Client: The target is a response regulator from Flavobacteriaceae, with this sequence: MIEKNLNIALVDDDNDDRTLFELAISRIGIPSQLKMFKSGIELITYIRDPAIRRPDLLFLDLNMPNMDGLECLKEIKQDPGLRDITVIIYSTSCSEKDIEATFLEGANIYLNKPSDFNDLKKALKRILALDWQYQNSTLNRDNFLFRL

The starting minibinder is: EEEVKRMIRRTLRKMAELRRAVAQVRADDSVTGEQKAEDVARIGQRLRDDPVELRELRRLLRLVRALNQ

In silico complex, binder last:
């Protein structure tokens, strides 16, 4: 994606996680635009506006008040205008239940939130550098969980 | 009561992560001193806000315990 500026959305209700994510994105050297949302409702309201450029990549936290991440994922994937958005689950949860549920609902990668800032930068650099056309066409349960 | 305890533990873990992130930003030789100062300031604001939140959670825990007596 060197020739194209990635449009990235993050949905996460945690102020500390949003701050660290933004800093990591700004330091990995891949041209990108980042917009952050505190809730799934805020995101859904934004991306349903036909005047906006939709995200290339959406990082989606699972545990949020009012509309949790799984509900938000379902909303996105049920809408024919939105379901092609590449969704990266971005969660502290390691539970097989959450990984399986998000895979079945159409998320593209499951990323367990790194607790180390350098690991976060590494993970984001690798994810933003993926060939998403190829990655999405070969997605299966065995390559869904991201590993550093 | 248990929910409030979980929130306290989460806040303490985040504060530790933020302190480590400051150290990692300062140690990164690929970033200019001006960029380091900006990053440290952003993390520093969270480190100033988190203790306020922690103090309120501890106050809430004491209240919940008193109501359970």
């Amino acid at each position: 994606m060197i020739e194209k500026n990635l449009n990235i959305a993050l949905v996460d209700d945690d102020n500390d996680d949003r701050t660290l994510f933004e800093l990591a994105i700004s330091r990995i050297g891949i041209p990108s635009q980042l917009k952050m949302f505190k809730s799934g409702i805020e995101l859904i309201t934004y991306i349903r506006d036909p005047a906006i450029r939709r995200p290339d990549l959406l990082f989606l936290d699972l545990n949020m008040p009012n509309m949790d991440g799984l509900e938000c994922l379902k909303e996105i994937k049920q809408d024919p205008g939105l379901r092609d958005i590449t969704v990266i689950i971005y969660s502290t949860s390691c539970s097989e239940k959450d990984i399986e549920a998000t895979f079945l609902e159409g998320a593209n990668i499951y990323l367990n939130k790194p607790s180390d800032f350098n690991d976060l930068k590494k993970a984001l650099k690798r994810i933003l550098a993926l060939d998403w056309q190829y990655q999405n066409s070969t997605l299966n349960r065995d390559n869904f969980l991201f590993r550093l | 009561e248990e929910e409030v305890k979980r929130m306290i533990r989460r806040t303490l873990r985040k504060m530790a992560e933020l302190r480590r992130a400051v150290a990692q930003v300062r140690a990164d030789d690929s970033v200019t001193g001006e960029q380091k100062a900006e990053d440290v300031a952003r993390i520093g604001q969270r480190l100033r806000d988190d203790p306020v939140e922690l103090r309120e959670l501890r106050r809430l825990l004491r209240l919940v315990r008193a109501l359970n007596q």

Consultant: Every structure and binding outcome here is computed rather than measured.

Client: Does A21P weaken or strengthen the binder's predicted grip?

Consultant: It weakens it greatly. Ala21, in the binder's first helix, rests against target Phe117. With proline, no reliable pose emerges, probably because proline lacks the backbone NH that a helix needs.

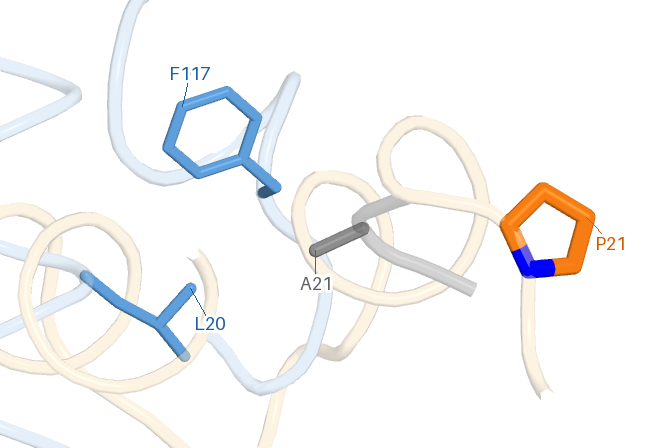
A21P overlaid on the earlier pose near target Leu20 and Phe117, with the old side chain gray, the new orange and target residues blue. These views use one predicted model apiece and draw its polar contacts as dashes; some don't hold up in repeat predictions, and the text doesn't count them.

Client: Is L18R/A21K a predicted upgrade?

Consultant: No, a large downgrade, with no dependable pose. Binder Leu18 normally lies against target Asp16 and Leu20, and Ala21 against Phe117. Long, charged side chains probably suit this largely nonpolar patch poorly, though either substitution could be responsible.

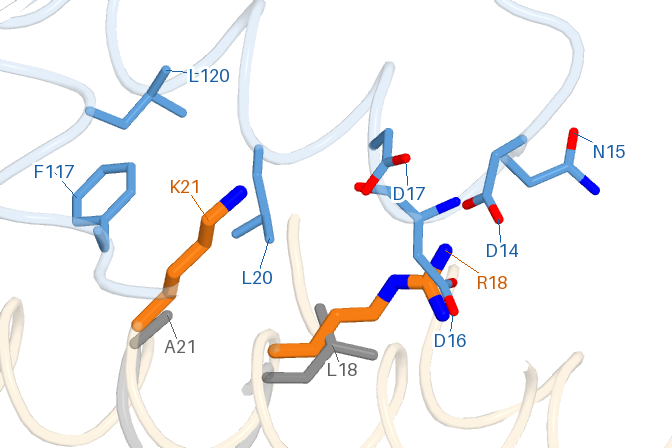
L18R/A21K overlaid on the earlier pose near target Asp16, Leu20 and Phe117.

Client: Is D39F likely to harm binding?

Consultant: Yes, it is likely very harmful. Asp39, in the binder's second helix, touches target Leu23 and forms a salt bridge with Arg27. Phenylalanine cannot pair with that charge and adds bulk, which may explain why the binder finds no convincing placement.

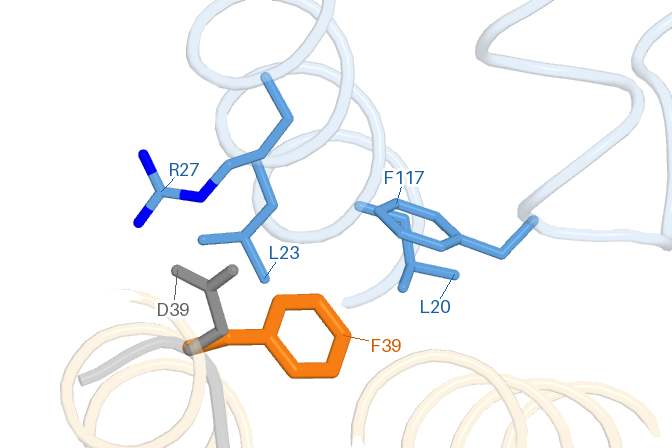
D39F overlaid on the earlier pose near target Leu23 and Arg27.

Client: Is K14M predicted to bind more strongly or more weakly than the running best?

Consultant: More strongly, so it becomes the running best. Binder Lys14 touches target Asp16 and forms a salt bridge with Asp17; methionine packs against both. Binder Glu17 also loses its unfavorable closeness to target Asp17. Packing and reduced repulsion may together outweigh the lost bridge.

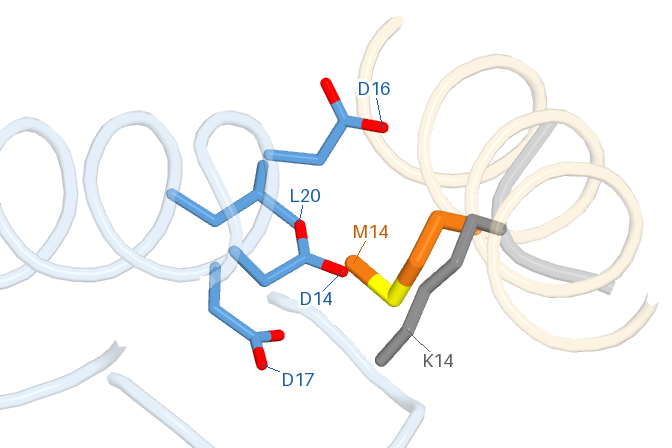
K14M near target Asp16 and Asp17.

Client: Is M7L/E17N expected to enhance or reduce affinity?

Consultant: It is expected to enhance it, and both substitutions carry forward. Binder position 7 makes no lasting target contact with either side chain, while Asn17 touches target Ser115 as Glu17 does. The contacts leave the gain unexplained, though shedding a negative charge near an acidic surface could help.

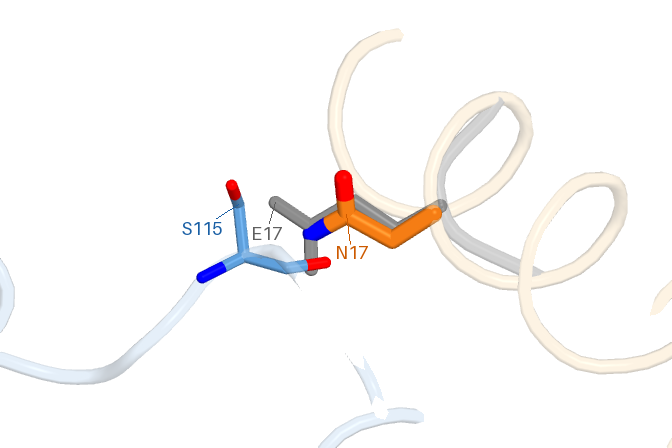
E17N near target Ser115.

Client: What does V31L do to the predicted grip?

Consultant: It strengthens it, and Leu31 joins the running best. In the binder's connecting loop, Val31 only grazes target Arg27. The longer leucine packs against it, plausibly using the nonpolar stretch of the arginine side chain.

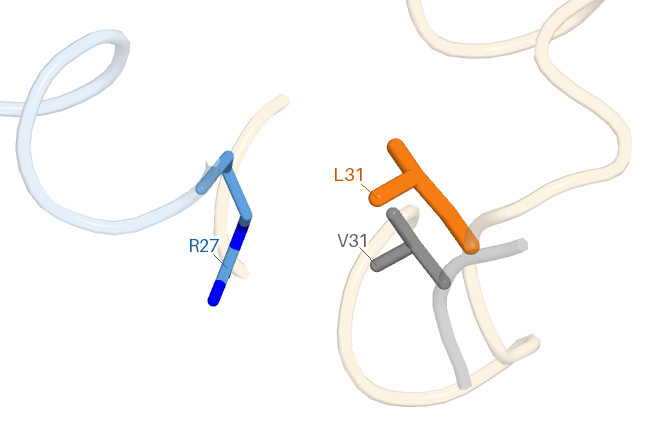
V31L near target Arg27.

Client: Does M14Y/V25M count as an upgrade?

Consultant: No, a large predicted downgrade. Binder Tyr14 keeps methionine's contacts, adds target Asp14 and hydrogen-bonds to Asp17. Met25 touches target Phe117 as valine does. However, binder Ile43 loses its contact with target Leu20, so the extra bulk may unsettle the fit. Neither substitution can be singled out.

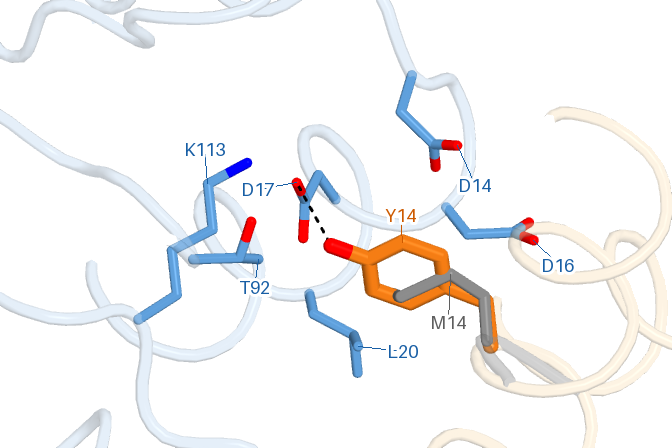
M14Y near target Asp14, Asp16 and Asp17.

Client: Would R10D be harmful to binding?

Consultant: Yes, likely harmful. Arg10, in the binder's first helix, forms salt bridges with Asp13 and Asp14 in a target loop. Aspartate merely brushes Asp14, and its negative charge presumably suits that acidic loop poorly.

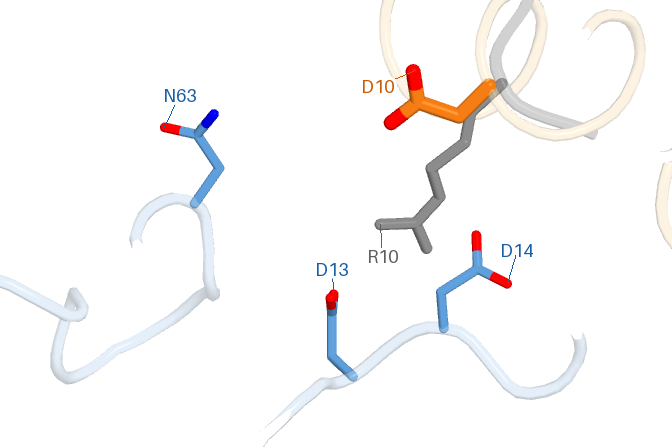
R10D near target Asp13 and Asp14.

Client: Is the E3K design a stronger or weaker binder than the running best?

Consultant: Neither; it is predicted to bind about equally and is not kept. Glutamate and lysine at the binder's tip both just skim target Pro65, so charge seems unimportant there. Binder Arg46 gains contact with target Asn15, without evident benefit.

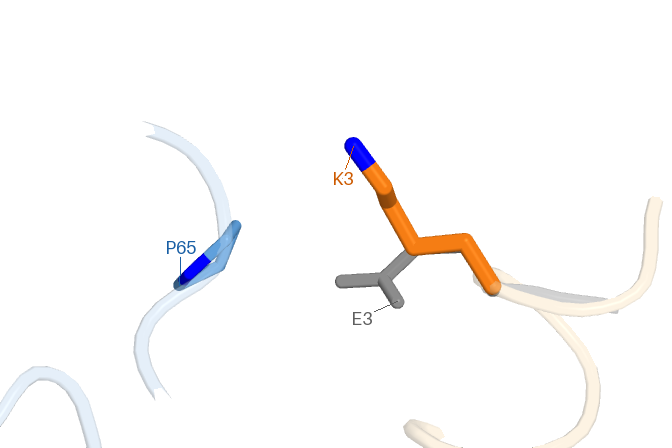
E3K near target Pro65.

Client: Should R20S/D28V raise or lower affinity?

Consultant: It is expected to lower it sharply, leaving no trustworthy pose. Binder Arg20 hardly reaches target Ser115, whereas Asp28, in the binder's loop, forms a salt bridge with target Lys121. Losing that bridge is a plausible cause, but serine may also destabilize the first helix.

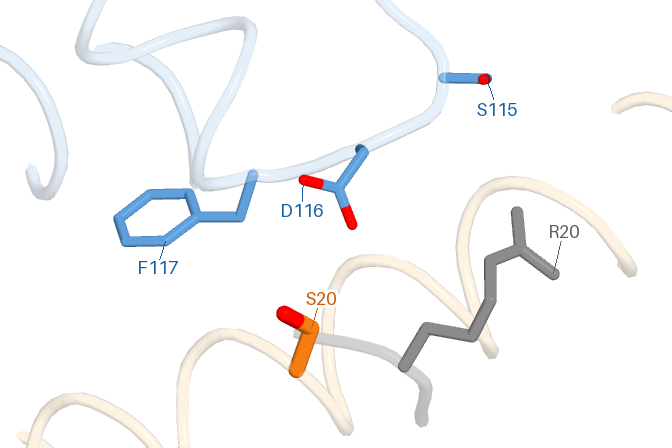
R20S overlaid on the earlier pose near target Ser115 and Asp116.

Client: Does A21W/E38D tighten or loosen the modelled grip?

Consultant: It loosens it greatly. Beyond alanine's contact with target Phe117, Trp21 reaches Leu20, Ser115, Asp116 and Leu120, and hydrogen-bonds to the Ser115 backbone. Binder Asp38 keeps glutamate's salt bridge with target Arg27. Despite further new contacts elsewhere, binder Met14, Asn17 and Gln24 each lose one. Tryptophan may be displacing its neighbors, though its effect is not isolated.

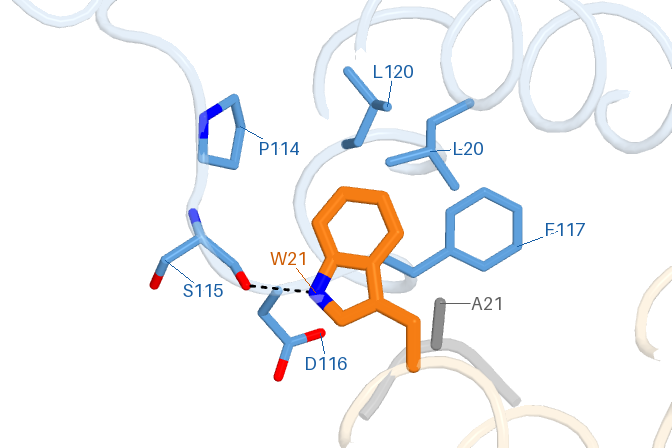
A21W near target Leu20, Ser115, Asp116, Phe117 and Leu120.

Client: Is E38I an upgrade?

Consultant: No, more of a predicted sidegrade, so Glu38 stays in the binder's second helix. Isoleucine gives up the salt bridge and scarcely meets target Arg27. That bridge seems dispensable, perhaps because binder Asp39 also pairs with Arg27.

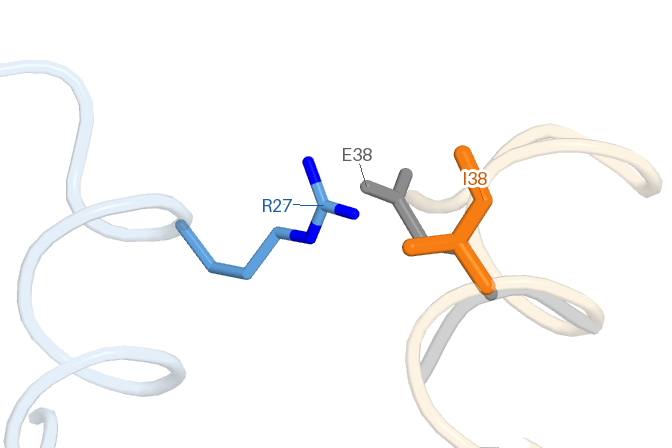
E38I near target Arg27.

Client: Is R10Q/M14K likely to hurt binding?

Consultant: Yes, likely a great deal. Binder Gln10 loses arginine's bridges and holds no steady contact. Lys14 forms a bridge with target Asp14 but gives up methionine's packing on Asp16 and Asp17. Moving the positive charge along the helix apparently fails to cover both losses.

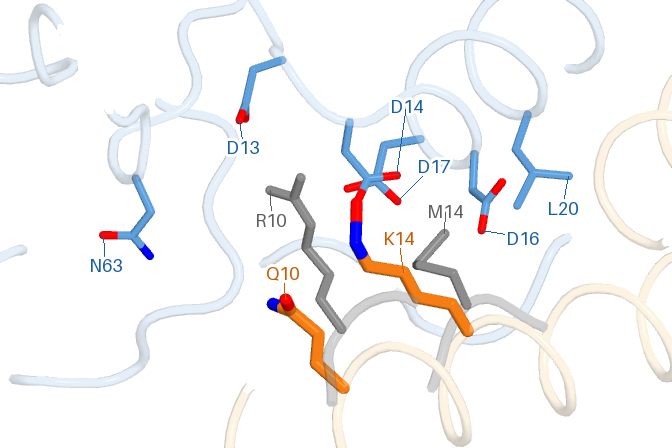
R10Q/M14K near target Asp13, Asp14, Asp16 and Asp17.

Client: Is R10K/Q24L stronger or weaker than the running best?

Consultant: Far weaker, by prediction. Binder Lys10 keeps the bridge to target Asp14 but not Asp13. Gln24, in the first helix, hydrogen-bonds to target Asp116 and the backbone of Phe117 and Asn118; leucine only leans on Asn118. Binder Ile43 also leaves target Leu20. Both substitutions remove polar contacts, so both may contribute.

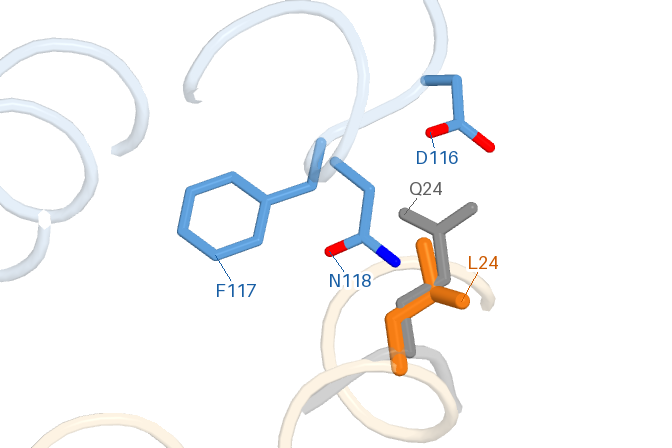
Q24L near target Asp116, Phe117 and Asn118.

Client: Is R10L/L31V expected to be affinity-enhancing or affinity-reducing?

Consultant: Expected to be strongly reducing. Binder Leu10 cannot form arginine's salt bridges and only grazes target Asp14, while Val31 gives up leucine's packing on target Arg27. The losses probably add up.

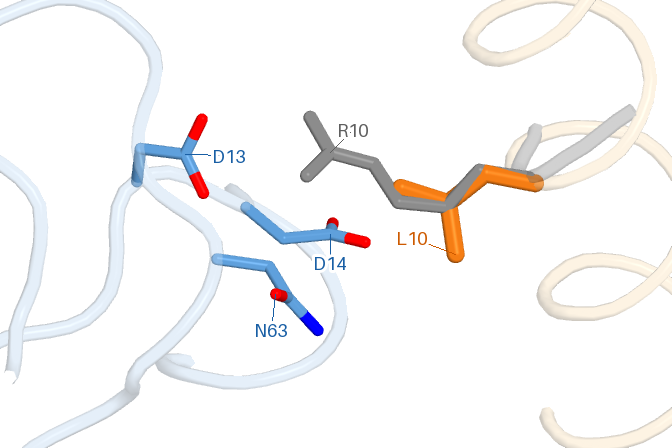
R10L near target Asp13 and Asp14.

Client: How does Q24L/Q35D affect the predicted grip?

Consultant: It weakens it greatly. Binder Leu24 again lacks glutamine's hydrogen bonds, and the shorter Asp35 hardly reaches target Arg27, where Gln35 packs. Binder Arg42 and Ile43 also lose contact with target Leu23 and Leu20, respectively, suggesting that the second helix sits less snugly. The blame cannot be divided.

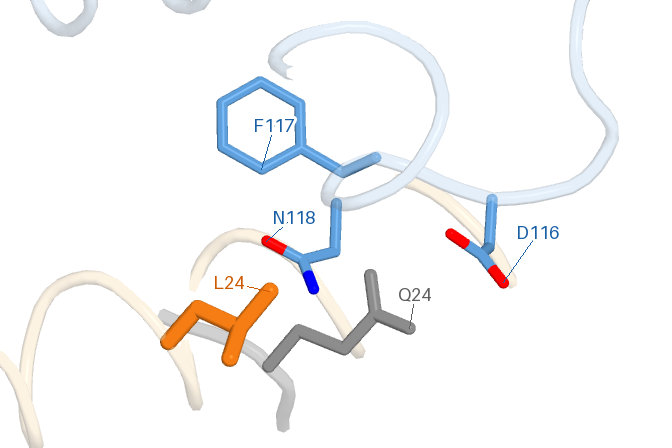
Q24L near target Asp116, Phe117 and Asn118.

Client: Would R20Q be an upgrade?

Consultant: No, a predicted sidegrade, and it is not kept. Binder Arg20 brushes target Ser115, and glutamine brushes Ser115 and Asp116. The position seems peripheral, which points toward Asp28 in the R20S/D28V result, although serine alone is untested.

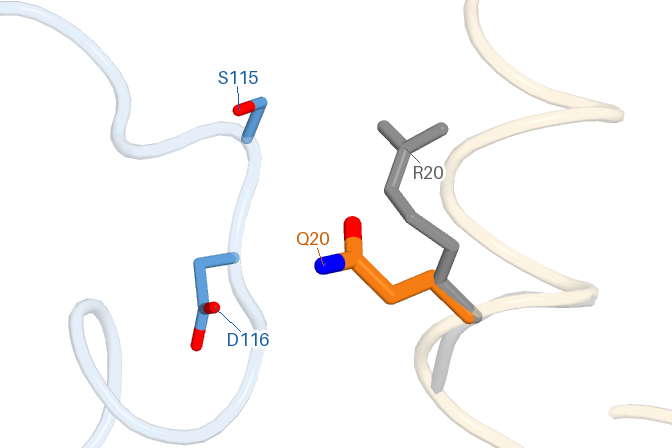
R20Q near target Ser115 and Asp116.

Client: Is R42H/I43K likely to be harmful?

Consultant: Yes, likely very harmful, with no credible pose. In the binder's second helix, Arg42 bridges to target Glu22 and touches Leu23, while Ile43 covers Leu20 and Leu23. Histidine is shorter and mostly uncharged, and lysine would bring a charge against the leucines. Either could be the cause.

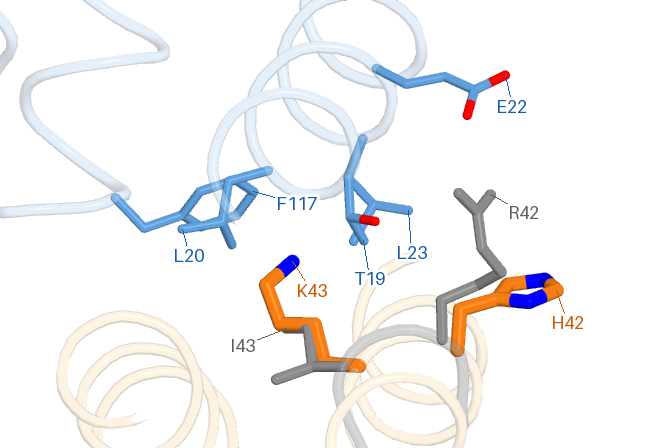
R42H/I43K overlaid on the earlier pose near target Leu20, Glu22 and Leu23.

Client: Which design is best overall?

Consultant: The one carrying M7L/K14M/E17N/V31L, which has a confidently modelled interface and is predicted to bind far better than the start: EEEVKRLIRRTLRMMANLRRAVAQVRADDSLTGEQKAEDVARIGQRLRDDPVELRELRRLLRLVRALNQ

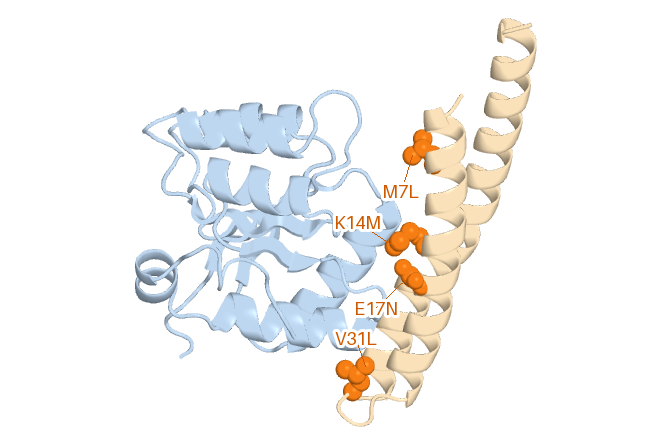
The final complex, with the target pale blue, the binder pale orange and side chains that differ from the start as orange spheres.

Client: What does this target want from a binder?

Consultant: The predictions favor a compact nonpolar center, with binder Leu18, Ala21, Val25 and Ile43 covering target Leu20, Leu23 and Phe117. They also favor methionine at binder position 14 against target Asp16 and Asp17, and leucine at 31 against Arg27.

Around that center, they favor matched polar partners: binder Arg10 for target Asp13 and Asp14, and Asp39 for Arg27. Evidence from paired substitutions also supports binder Gln24 for target Asp116 and the neighboring backbone, Asp28 for Lys121, and Arg42 for Glu22. Binder positions 3, 20 and 38 tolerate at least some change.

The predictions disfavor proline at binder position 21, negative charge facing the target's acidic loop and, less certainly, charge or extra bulk in the center. Added contacts appear to help only when the existing fit survives.